# An antibody Fv against a bacterial DUF1232 protein

The surface this binder covers is formed by two helical stretches and the neighboring loops of a bacterial DUF1232 domain-containing protein. It mixes acidic, basic and hydrophobic side chains.

Target sequence: MFMIFGFKRRKHPLPKFPPAIAPMFRQLCEALPEENIDEYKKEVEAALAAVREEAANNDRINLPLAEKLAERCMHLLSIYPELSEDKRALAIGAIRYFVVEEDPMSESKFAAGFDDDVKVMNHVLEELGLEDQYIELY

Starting Fv: VH: EVQLVESGGGLVQPGGSLRLSCAASGFTISSYIIHWVRQAPGKGLEWVASISLRSGNIYYADSVKGRFTISADTSKNTAYLQMNSLRAEDTAVYYCARGTPLLLERALDYWGQGTLVTVSS VL: DIQMTQSPSSLSASVGDRVTITCRASQSIGSYLAWYQQKPGKAPKLLIYSASLLASGVPSRFSGSRSGTDFTLTISSLQPEDFATYYCQQYARSSPFTFGQGTKVEIK

Predicted structure:
């Protein structure tokens, strides 16, 4: 069991999962068909490409953080066939949160940065027992 | 082979009702998003409604909210569009389409042939 | 709502020509844009999704690109079967999805 051999260590306290985004995140958590993993990877790459394009015209964009988030999305997709259905739903939730641009405030992804994306991703990584892959906000 | 076949179109008077069906084959609708898109004669495409059976989320265009209801029967692998209080401006070819197997499932990779709805007094 | 403005509304071209169609979004949609081809009396067919990714079975002469809120569909060497109307569609929101008004590509 991974939890038996896992190092339950946090070098720093993680920020709490934001309560304002929890209802939206839960709606994103759907186990999608594994036979389409290559297409999901293409969508992650397209989302990162959009961030790179915006970063060329806006130095407030944290491109290194977005690149780390995309790397974790790709890792989740690489292990997706091995995940149980509930863990697949969590993985898709984190990946969807990275790729969606939906926001009541219209400019959220580029205006608000990626701090909430990191909190969502780290929450999912913890639920999957992948704490060694946390993204540091600092 | 993925196929979508619409049926139930026809001529109806303003204020009337019609129920459209979208029979799917070659895939299970419970794993996808089903959309209705319409095209008035000589005009462009207009999205009407969507249903995700997996999440239970349903969305409507403002022009049809309160009048149209999208639903599905997974045992028949069929989606439906109930259209009430029909108006002349609802005259169109109605397509059902499948959302692609993408993370957002909103791009439309397979379309039916369409069914014509004519609302005329 | 996000408006999609296509240009041109129509164009005439010869077989072998390079054809470019553009679509502009009224707000940021990232890469959540699709291109469809529709022939008279037929349903639309998906060509491009995620702004630049070719749908299954679509010939490689079709390509899509993005620059900010400007999106381009390019046909590198127009073929007889490519005379049709082309639509862009944004899907960056859960609703509404919006289409451009269409671009008709005709024989010169």
């Amino acid at each position: 069991m991974f939890m038996i051999f896992g190092f339950k260590r946090r070098k720093h306290p993680l920020p709490k999962f934001p309560p304002a985004i929890a209802p939206m995140f839960r709606q994103l958590c759907e186990a999608l068909p594994e036979e389409n993993i290559d297409e999901y990877k293409k969508e992650v790459e397209a989302a990162l490409a959009a961030v790179r394009e915006e970063a060329a015209n806006n130095d407030r964009i944290n491109l290194p953080l977005a690149e780390k988030l995309a790397e974790r999305c790709m890792h989740l997709l690489s292990i997706y066939p091995e995940l149980s259905e509930d863990k697949r739903a969590l993985a898709i939730g984190a990946i969807r949160y990275f790729v969606v641009e939906e926001d009541p405030m219209s400019e959220s992804k580029f205006a608000a940065g990626f701090d909430d994306d990191v909190k969502v991703m780290n929450h999912v990584l913890e639920e999957l027992g992948l704490e060694d892959q946390y993204i540091e906000l600092y | 082979e993925v196929q979508l076949v619409e049926s139930g179109g026809g001529l109806v008077q303003p204020g009337g009702s019609l129920r459209l069906s979208c029979a799917a084959s070659g895939f299970t609708i419970s794993s996808y998003i089903i959309h209705w898109v319409r095209q008035a004669p000589g005009k462009g495409l207009e999205w009407v409604a969507s249903i995700s059976l997996r999440s239970g989320n349903i969305y409507y265009a403002d022009s049809v909210k309160g009048r149209f209801t999208i639903s599905a029967d997974t045992s028949k692998n069929t989606a439906y569009l109930q259209m009430n209080s029909l108006r002349a401006e609802d005259t169109a070819v109605y397509y059902c389409a499948r959302g692609t197997p993408l993370l957002l499932e909103r791009a439309l990779d397979y379309w039916g042939q369409g069914t014509l709805v004519t609302v005329s007094s | 709502d996000i408006q999609m403005t296509q240009s041109p509304s129509s164009l005439s071209a010869s077989v072998g020509d390079r054809v470019t169609i553009t679509c502009r979004a009224s707000q940021s949609i990232g890469s959540y844009l699709a291109w469809y081809q529709q022939k008279p009396g037929k349903a639309p067919k998906l060509l491009i999704y995620s702004a630049s990714l070719l749908a299954s079975g679509v010939p490689s002469r079709f390509s899509g690109s993005r620059s900010g809120t400007d999106f381009t569909l390019t046909i590198s060497s127009l073929q007889p079967e490519d005379f049709a109307t082309y639509y862009c569609q944004q899907y960056a929101r859960s609703s509404p999805f919006t289409f451009g008004q269409g671009t008709k590509v005709e024989i010169k």

All structures and outcomes here are computed, not measured. Residues are numbered sequentially along each chain. Binder residues carry the prefix VH or VL, and all others belong to the target. Each trial is compared with the reference, the best design so far.

## Trial 1

The starting design has no reliable placement on the target, so its contacts are unknown. What do VH L104P in CDR-H3 and VL I29T in CDR-L1 do?

Prediction: Computed binding goes down. The variant cannot be placed reliably either, leaving no contacts to explain the drop.

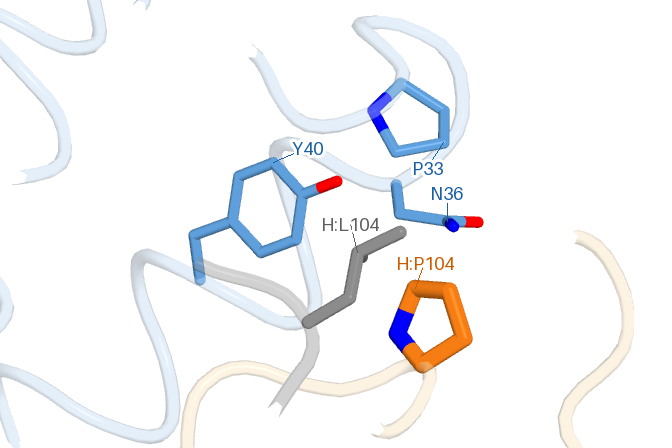
VH L104P is overlaid near P33, N36 and Y40, with the old side chain gray, the new one orange and target residues blue. Each close-up shows one of several predicted models, with close polar atoms joined by dashes; some don't hold up in repeat predictions, and the text doesn't count them.

## Trial 2

Again from the unplaced starting design, what happens with VH L104V and, in CDR-L2, VL S50L?

Prediction: Computed binding goes up sharply, and this becomes the reference. A defined pose appears, with the VH V104 backbone hydrogen-bonding to E43 and VL L50 resting against E43 and A46. The smaller valine may let CDR-H3 settle while leucine adds nonpolar contact, but their contributions cannot be separated.

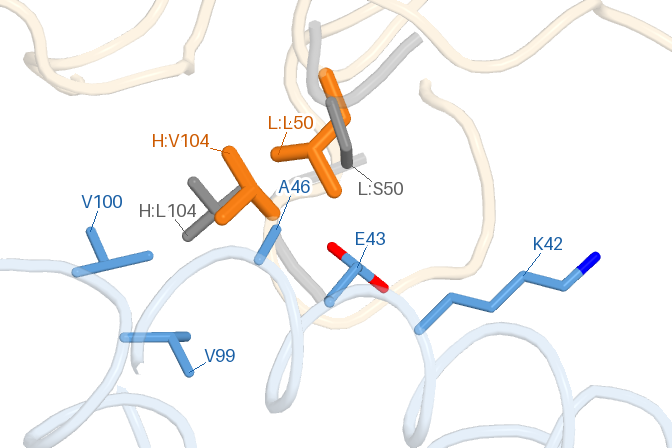
VH L104V and VL S50L appear with K42, E43, A46, V99 and V100.

## Trial 3

VH L103 nestles among Y40, E43, I92, I95, R96 and V99, and its backbone hydrogen-bonds to E43 and R96. VH R106 only grazes V100. How do VH L103K and VH R106Y fare?

Prediction: The pair is expected to hurt badly, and the model no longer settles on a pose. A likely cost is putting charged lysine into a largely hydrophobic pocket beside R96.

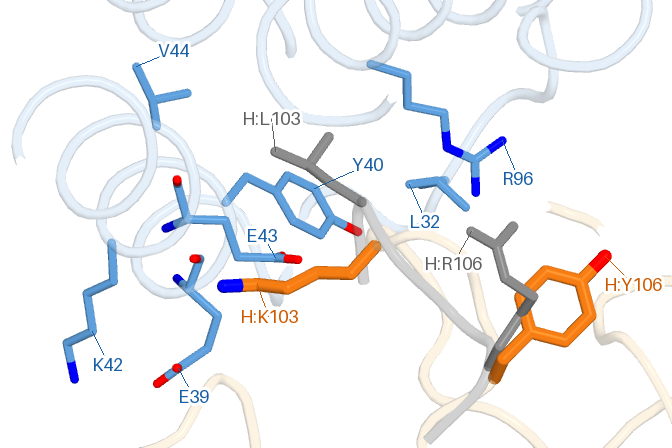
VH L103K and VH R106Y are overlaid near Y40, E43, V44 and R96.

## Trial 4

VH L103 occupies that pocket, and VH V104 makes its backbone hydrogen bond to E43. What about VH L103F with VH V104P?

Prediction: Computed binding goes down steeply, and the placement becomes uncertain. Phenylalanine is hydrophobic but may be too bulky. Proline lacks a backbone NH to donate to E43, so either mutation could be responsible.

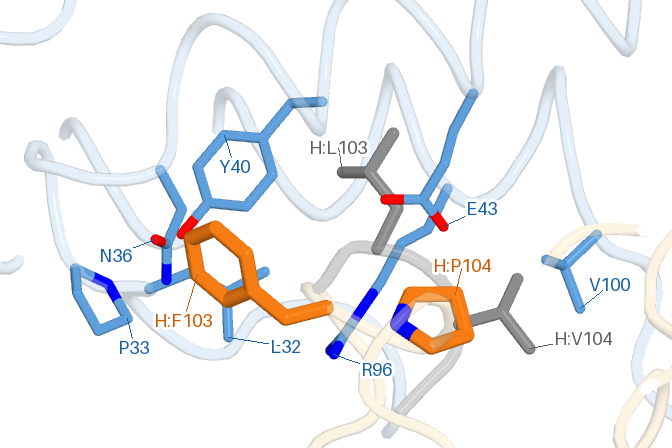
VH L103F and VH V104P are overlaid near Y40, E43, R96 and V100.

## Trial 5

VH L102 lies against E39, Y40 and E43, with a backbone hydrogen bond to R96. VH V104 bonds to E43, and VH E105 forms a salt bridge with R96 while sitting near the like-charged E30. What follows from VH L102Y, VH V104F and VH E105Q?

Prediction: Together they are expected to hurt greatly, and no dependable pose remains. The aromatic rings may crowd the loop, and glutamine cannot keep the salt bridge.

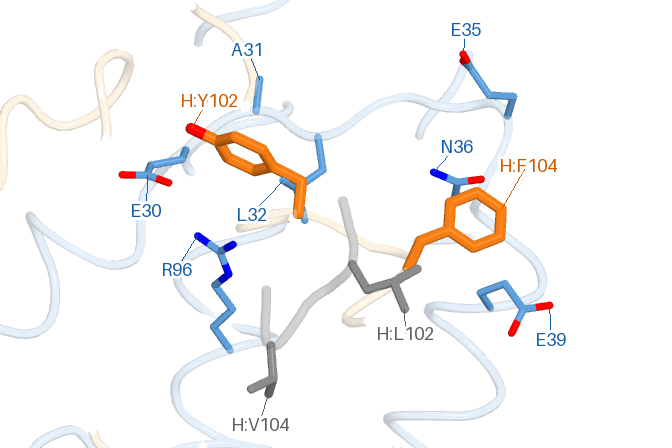
VH L102Y and VH V104F are overlaid near L32, N36, E39 and R96.

## Trial 6

VH L102 touches E39, Y40 and E43 and bonds to R96, while VL L50 covers E43 and A46. What is the effect of VH L102F with VL L50S?

Prediction: Computed binding goes down a long way. VH F102 still meets E39 and E43 but loses Y40 and the bond to R96, and VL S50 only brushes E43 and A46. The ring probably fits less snugly, while serine seems too short to replace leucine.

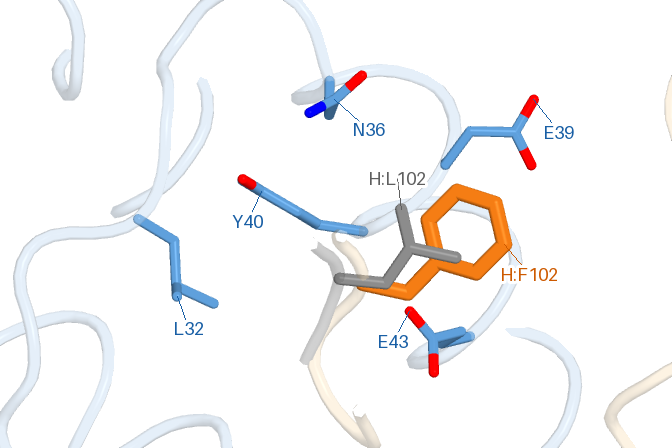
VH L102F is shown with N36, E39, Y40 and E43.

## Trial 7

In CDR-H2, VH R54 forms a salt bridge with E30 but lies near the positive R96. VH L103 fills its pocket, and VL I29 makes no lasting contact. How does the design respond to VH R54H, VH L103H and VL I29Y?

Prediction: The set is expected to hurt severely, leaving the pose unresolved. Histidine, mostly neutral, is probably a poor partner for E30 and too polar for the pocket.

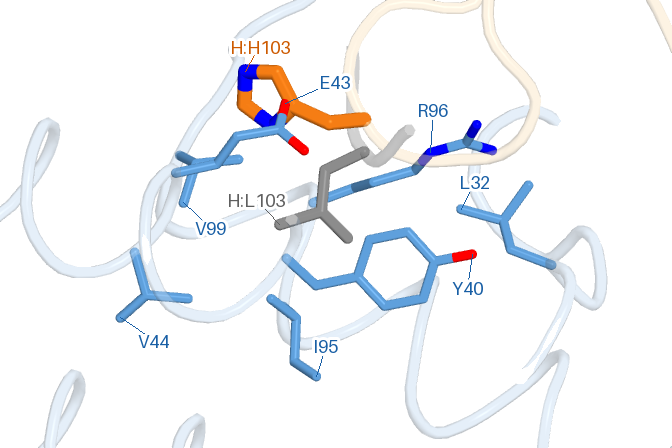
VH L103H is overlaid near Y40, I95, R96 and V99.

## Trial 8

VH I58 has no regular target contact, VH V104 bonds to E43, and VL A92 in CDR-L3 skims E101. What do VH I58T, VH V104P and VL A92P bring?

Prediction: Computed binding goes down heavily, without a trustworthy pose. Every variant with VH P104 so far has fared worse, consistent with a need for that backbone NH, though none tests it alone.

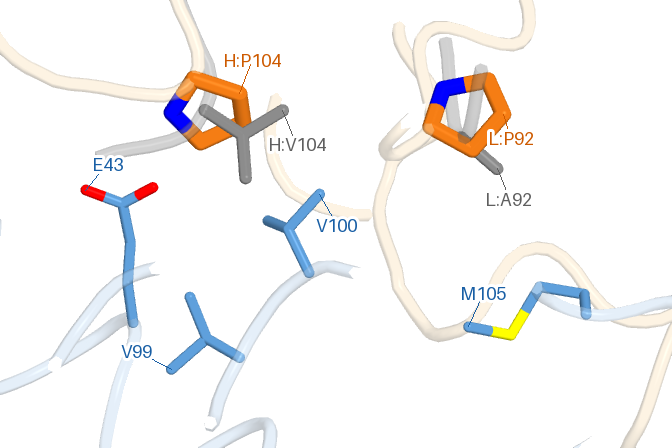
VH V104P and VL A92P are overlaid near E43, V99, V100 and M105.

## Trial 9

VH N57 in CDR-H2 leans on Q27, and VH L103 sits between the target's helices. What comes of VH N57T with VH L103S?

Prediction: A large drop in computed binding follows, and the placement is lost. Serine would leave much of the pocket empty. Alongside the lysine, phenylalanine and histidine variants, this suggests that both leucine's shape and its hydrophobicity matter.

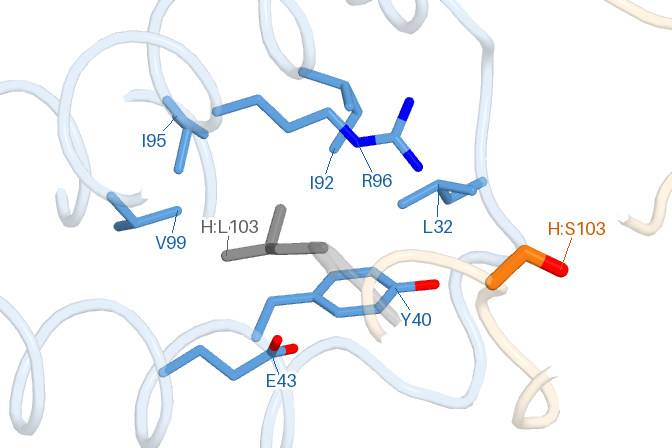
VH L103S is overlaid near Y40, I92, I95 and V99.

## Trial 10

VH S52 in CDR-H2 makes glancing contact with E30, and VH L102 lies along E39, Y40 and E43. Where do VH S52N and VH L102E lead?

Prediction: They are expected to hurt substantially, and the model finds no firm pose. Glutamate would plausibly be repelled by E39 and E43, besides giving up leucine's nonpolar contact.

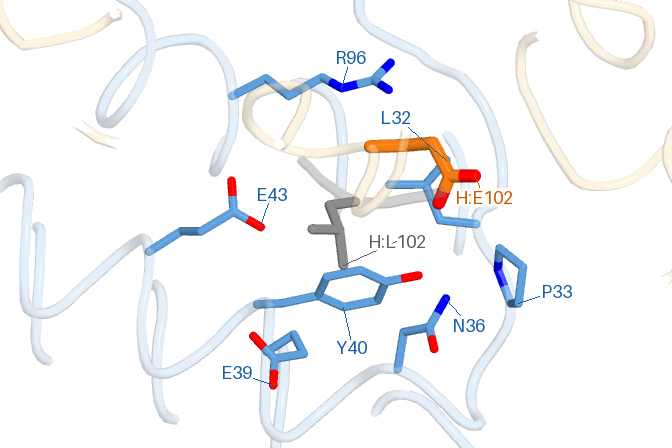
VH L102E is shown with E39, Y40, E43 and R96.

## Trial 11

VH R54 pairs with E30 close to R96, while VL A55 in CDR-L2 stays clear of the target. What happens with VH R54K and VL A55Q?

Prediction: Computed binding goes up, and both mutations enter the reference. VH K54 keeps the salt bridge and remains near R96, and VL Q55 makes no lasting contact. VL L50 now reaches K42, while VL Y49 loses a hydrogen bond to E39. These small differences do not clearly explain the gain.

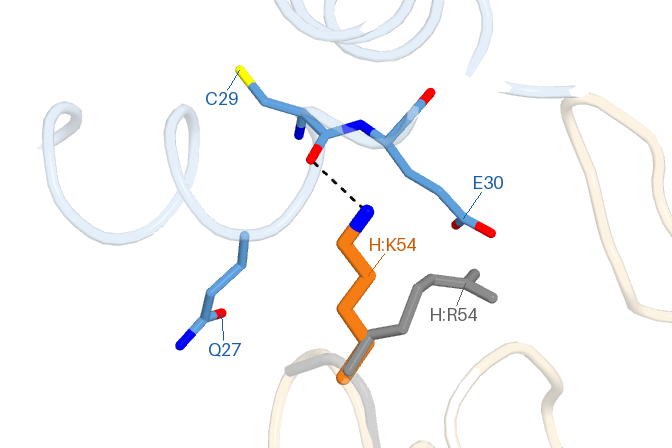
VH R54K is overlaid near Q27, C29 and E30.

## Trial 12

VH E105 bridges to R96 near the acidic E30, and VL F97 in CDR-L3 has no regular target contact. What do VH E105S and VL F97W do?

Prediction: Computed binding goes down markedly. VH S105 holds no steady contact, and VL W97 just brushes E102. VH S52 and VH S55 gain hydrogen bonds to E102, and VL A92 gains a backbone bond with M105, but VL L50 leaves K42 and A46. Losing the salt bridge may matter, or the larger tryptophan may tilt the binder.

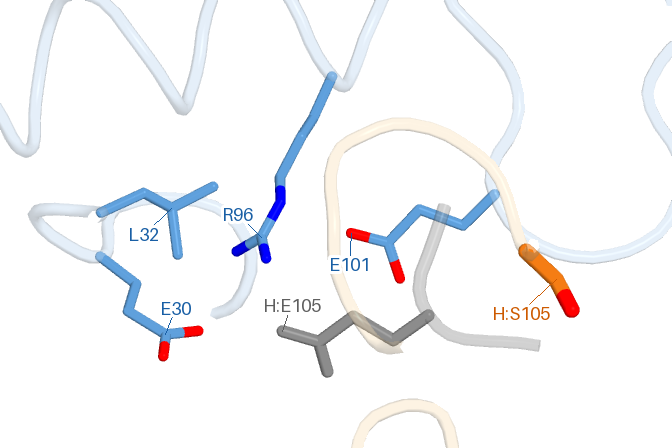
VH E105S appears with E30, L32, R96 and E101.

## Trial 13

VH I33 in CDR-H1 makes no consistent target contact, whereas VL L50 rests on K42, E43 and A46. How do VH I33A and VL L50S fare?

Prediction: The pair is expected to hurt considerably. Neither new residue engages the target, and a new salt bridge from VL R93 to D103 does not compensate. As in trial 6, serine gives up the contact with the helix, though VH I33 might also support nearby loops.

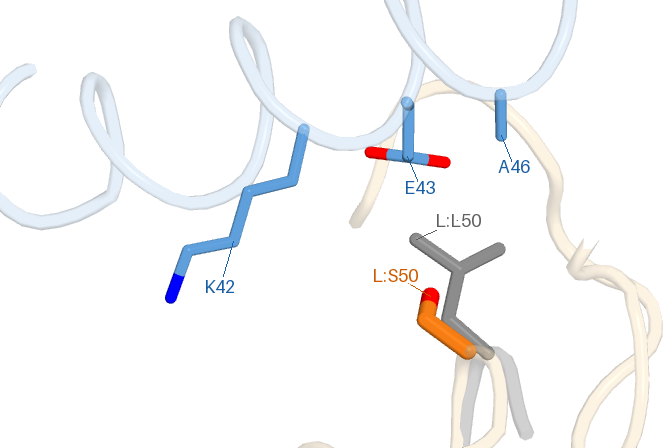
VL L50S is shown with K42, E43 and A46.

## Trial 14

VH I58 and VH G99, the latter at the base of CDR-H3, have no lasting target contacts. VH E105 pairs with R96 near E30. What results from VH I58T, VH G99I and VH E105S?

Prediction: The combination is expected to help and becomes the reference. The pose shifts, with the VH S105 backbone bonding to E43 and VH V104 settling against V99 and V100. VH K54 moves away from R96 and bonds to the A31 backbone, while VL L50 releases K42 and A46.

VH T58 and VH I99 stay off the target, but isoleucine may reshape the loop. Since VH E105S also appears in trial 12, its value probably depends on its companions.

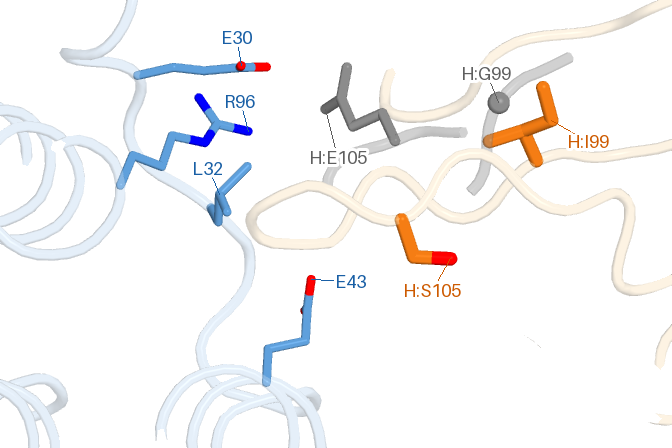
VH E105S and VH G99I appear with E30, L32, E43 and R96.

## Trial 15

In CDR-L1, VL S28 has no regular contact and VL G30 grazes E101, while VL L53 in CDR-L2 rests on A46. What about VL S28R, VL G30Y and VL L53F?

Prediction: Computed binding goes down sharply. VL R28 forms a salt bridge with E54, VL Y30 hydrogen-bonds to E54 and touches A50 and M105, and VL F53 meets K42. However, the pose shifts, breaking the bonds from VH K54 to A31 and from the VL S31 backbone to E101. The larger side chains may pull the binder out of a better fit.

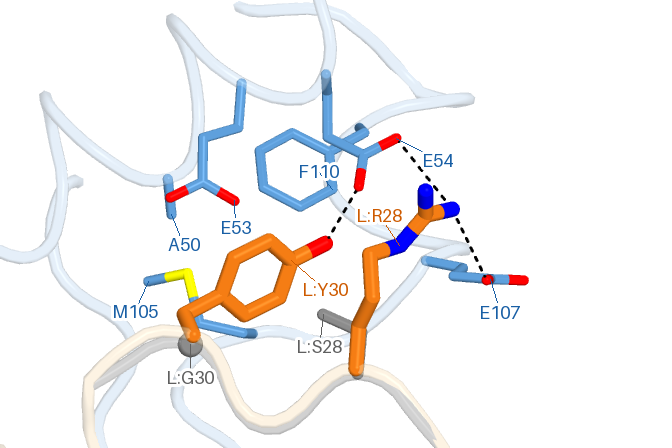
VL G30Y and VL S28R are overlaid near A50, E54 and M105.

## What this target wants from a binder

The best design is that of trial 14, with computed binding far above the start and a confidently modelled interface. It carries VH R54K, VH I58T, VH G99I, VH L104V, VH E105S, VL S50L and VL A55Q.

Final Fv: VH: EVQLVESGGGLVQPGGSLRLSCAASGFTISSYIIHWVRQAPGKGLEWVASISLKSGNTYYADSVKGRFTISADTSKNTAYLQMNSLRAEDTAVYYCARITPLLVSRALDYWGQGTLVTVSS VL: DIQMTQSPSSLSASVGDRVTITCRASQSIGSYLAWYQQKPGKAPKLLIYLASLLQSGVPSRFSGSRSGTDFTLTISSLQPEDFATYYCQQYARSSPFTFGQGTKVEIK

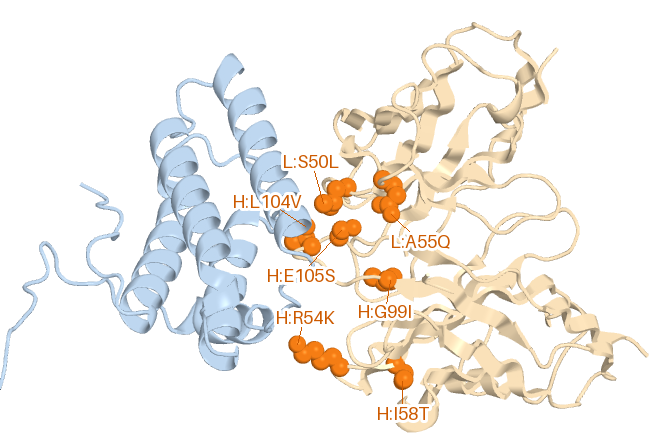
The final complex shows the target in pale blue, the binder in pale orange and side chains that differ from the start as orange spheres.

The predictions favor an aliphatic CDR-H3 tip: VH L102 along N36, E39, Y40 and E43, VH L103 in the pocket lined by Y40, I92 and I95, and VH V104 against V99 and V100. The loop's backbone, including VH S105, supplies hydrogen bonds to E43 and R96.

Around it, they favor a positive VH K54 facing E30, leucines at VL 50 and VL 53 against E43 and A46, and VL Y49 bonding to E39. VL S31, VL Y32 and VL R66 provide polar and charged partners for E101.

They disfavor aromatic, charged or small polar replacements for the CDR-H3 leucines, proline at VH 104, serine at VL 50, and bulky VL additions that displace the pose. Because every trial combines mutations, these single-position preferences remain inferences.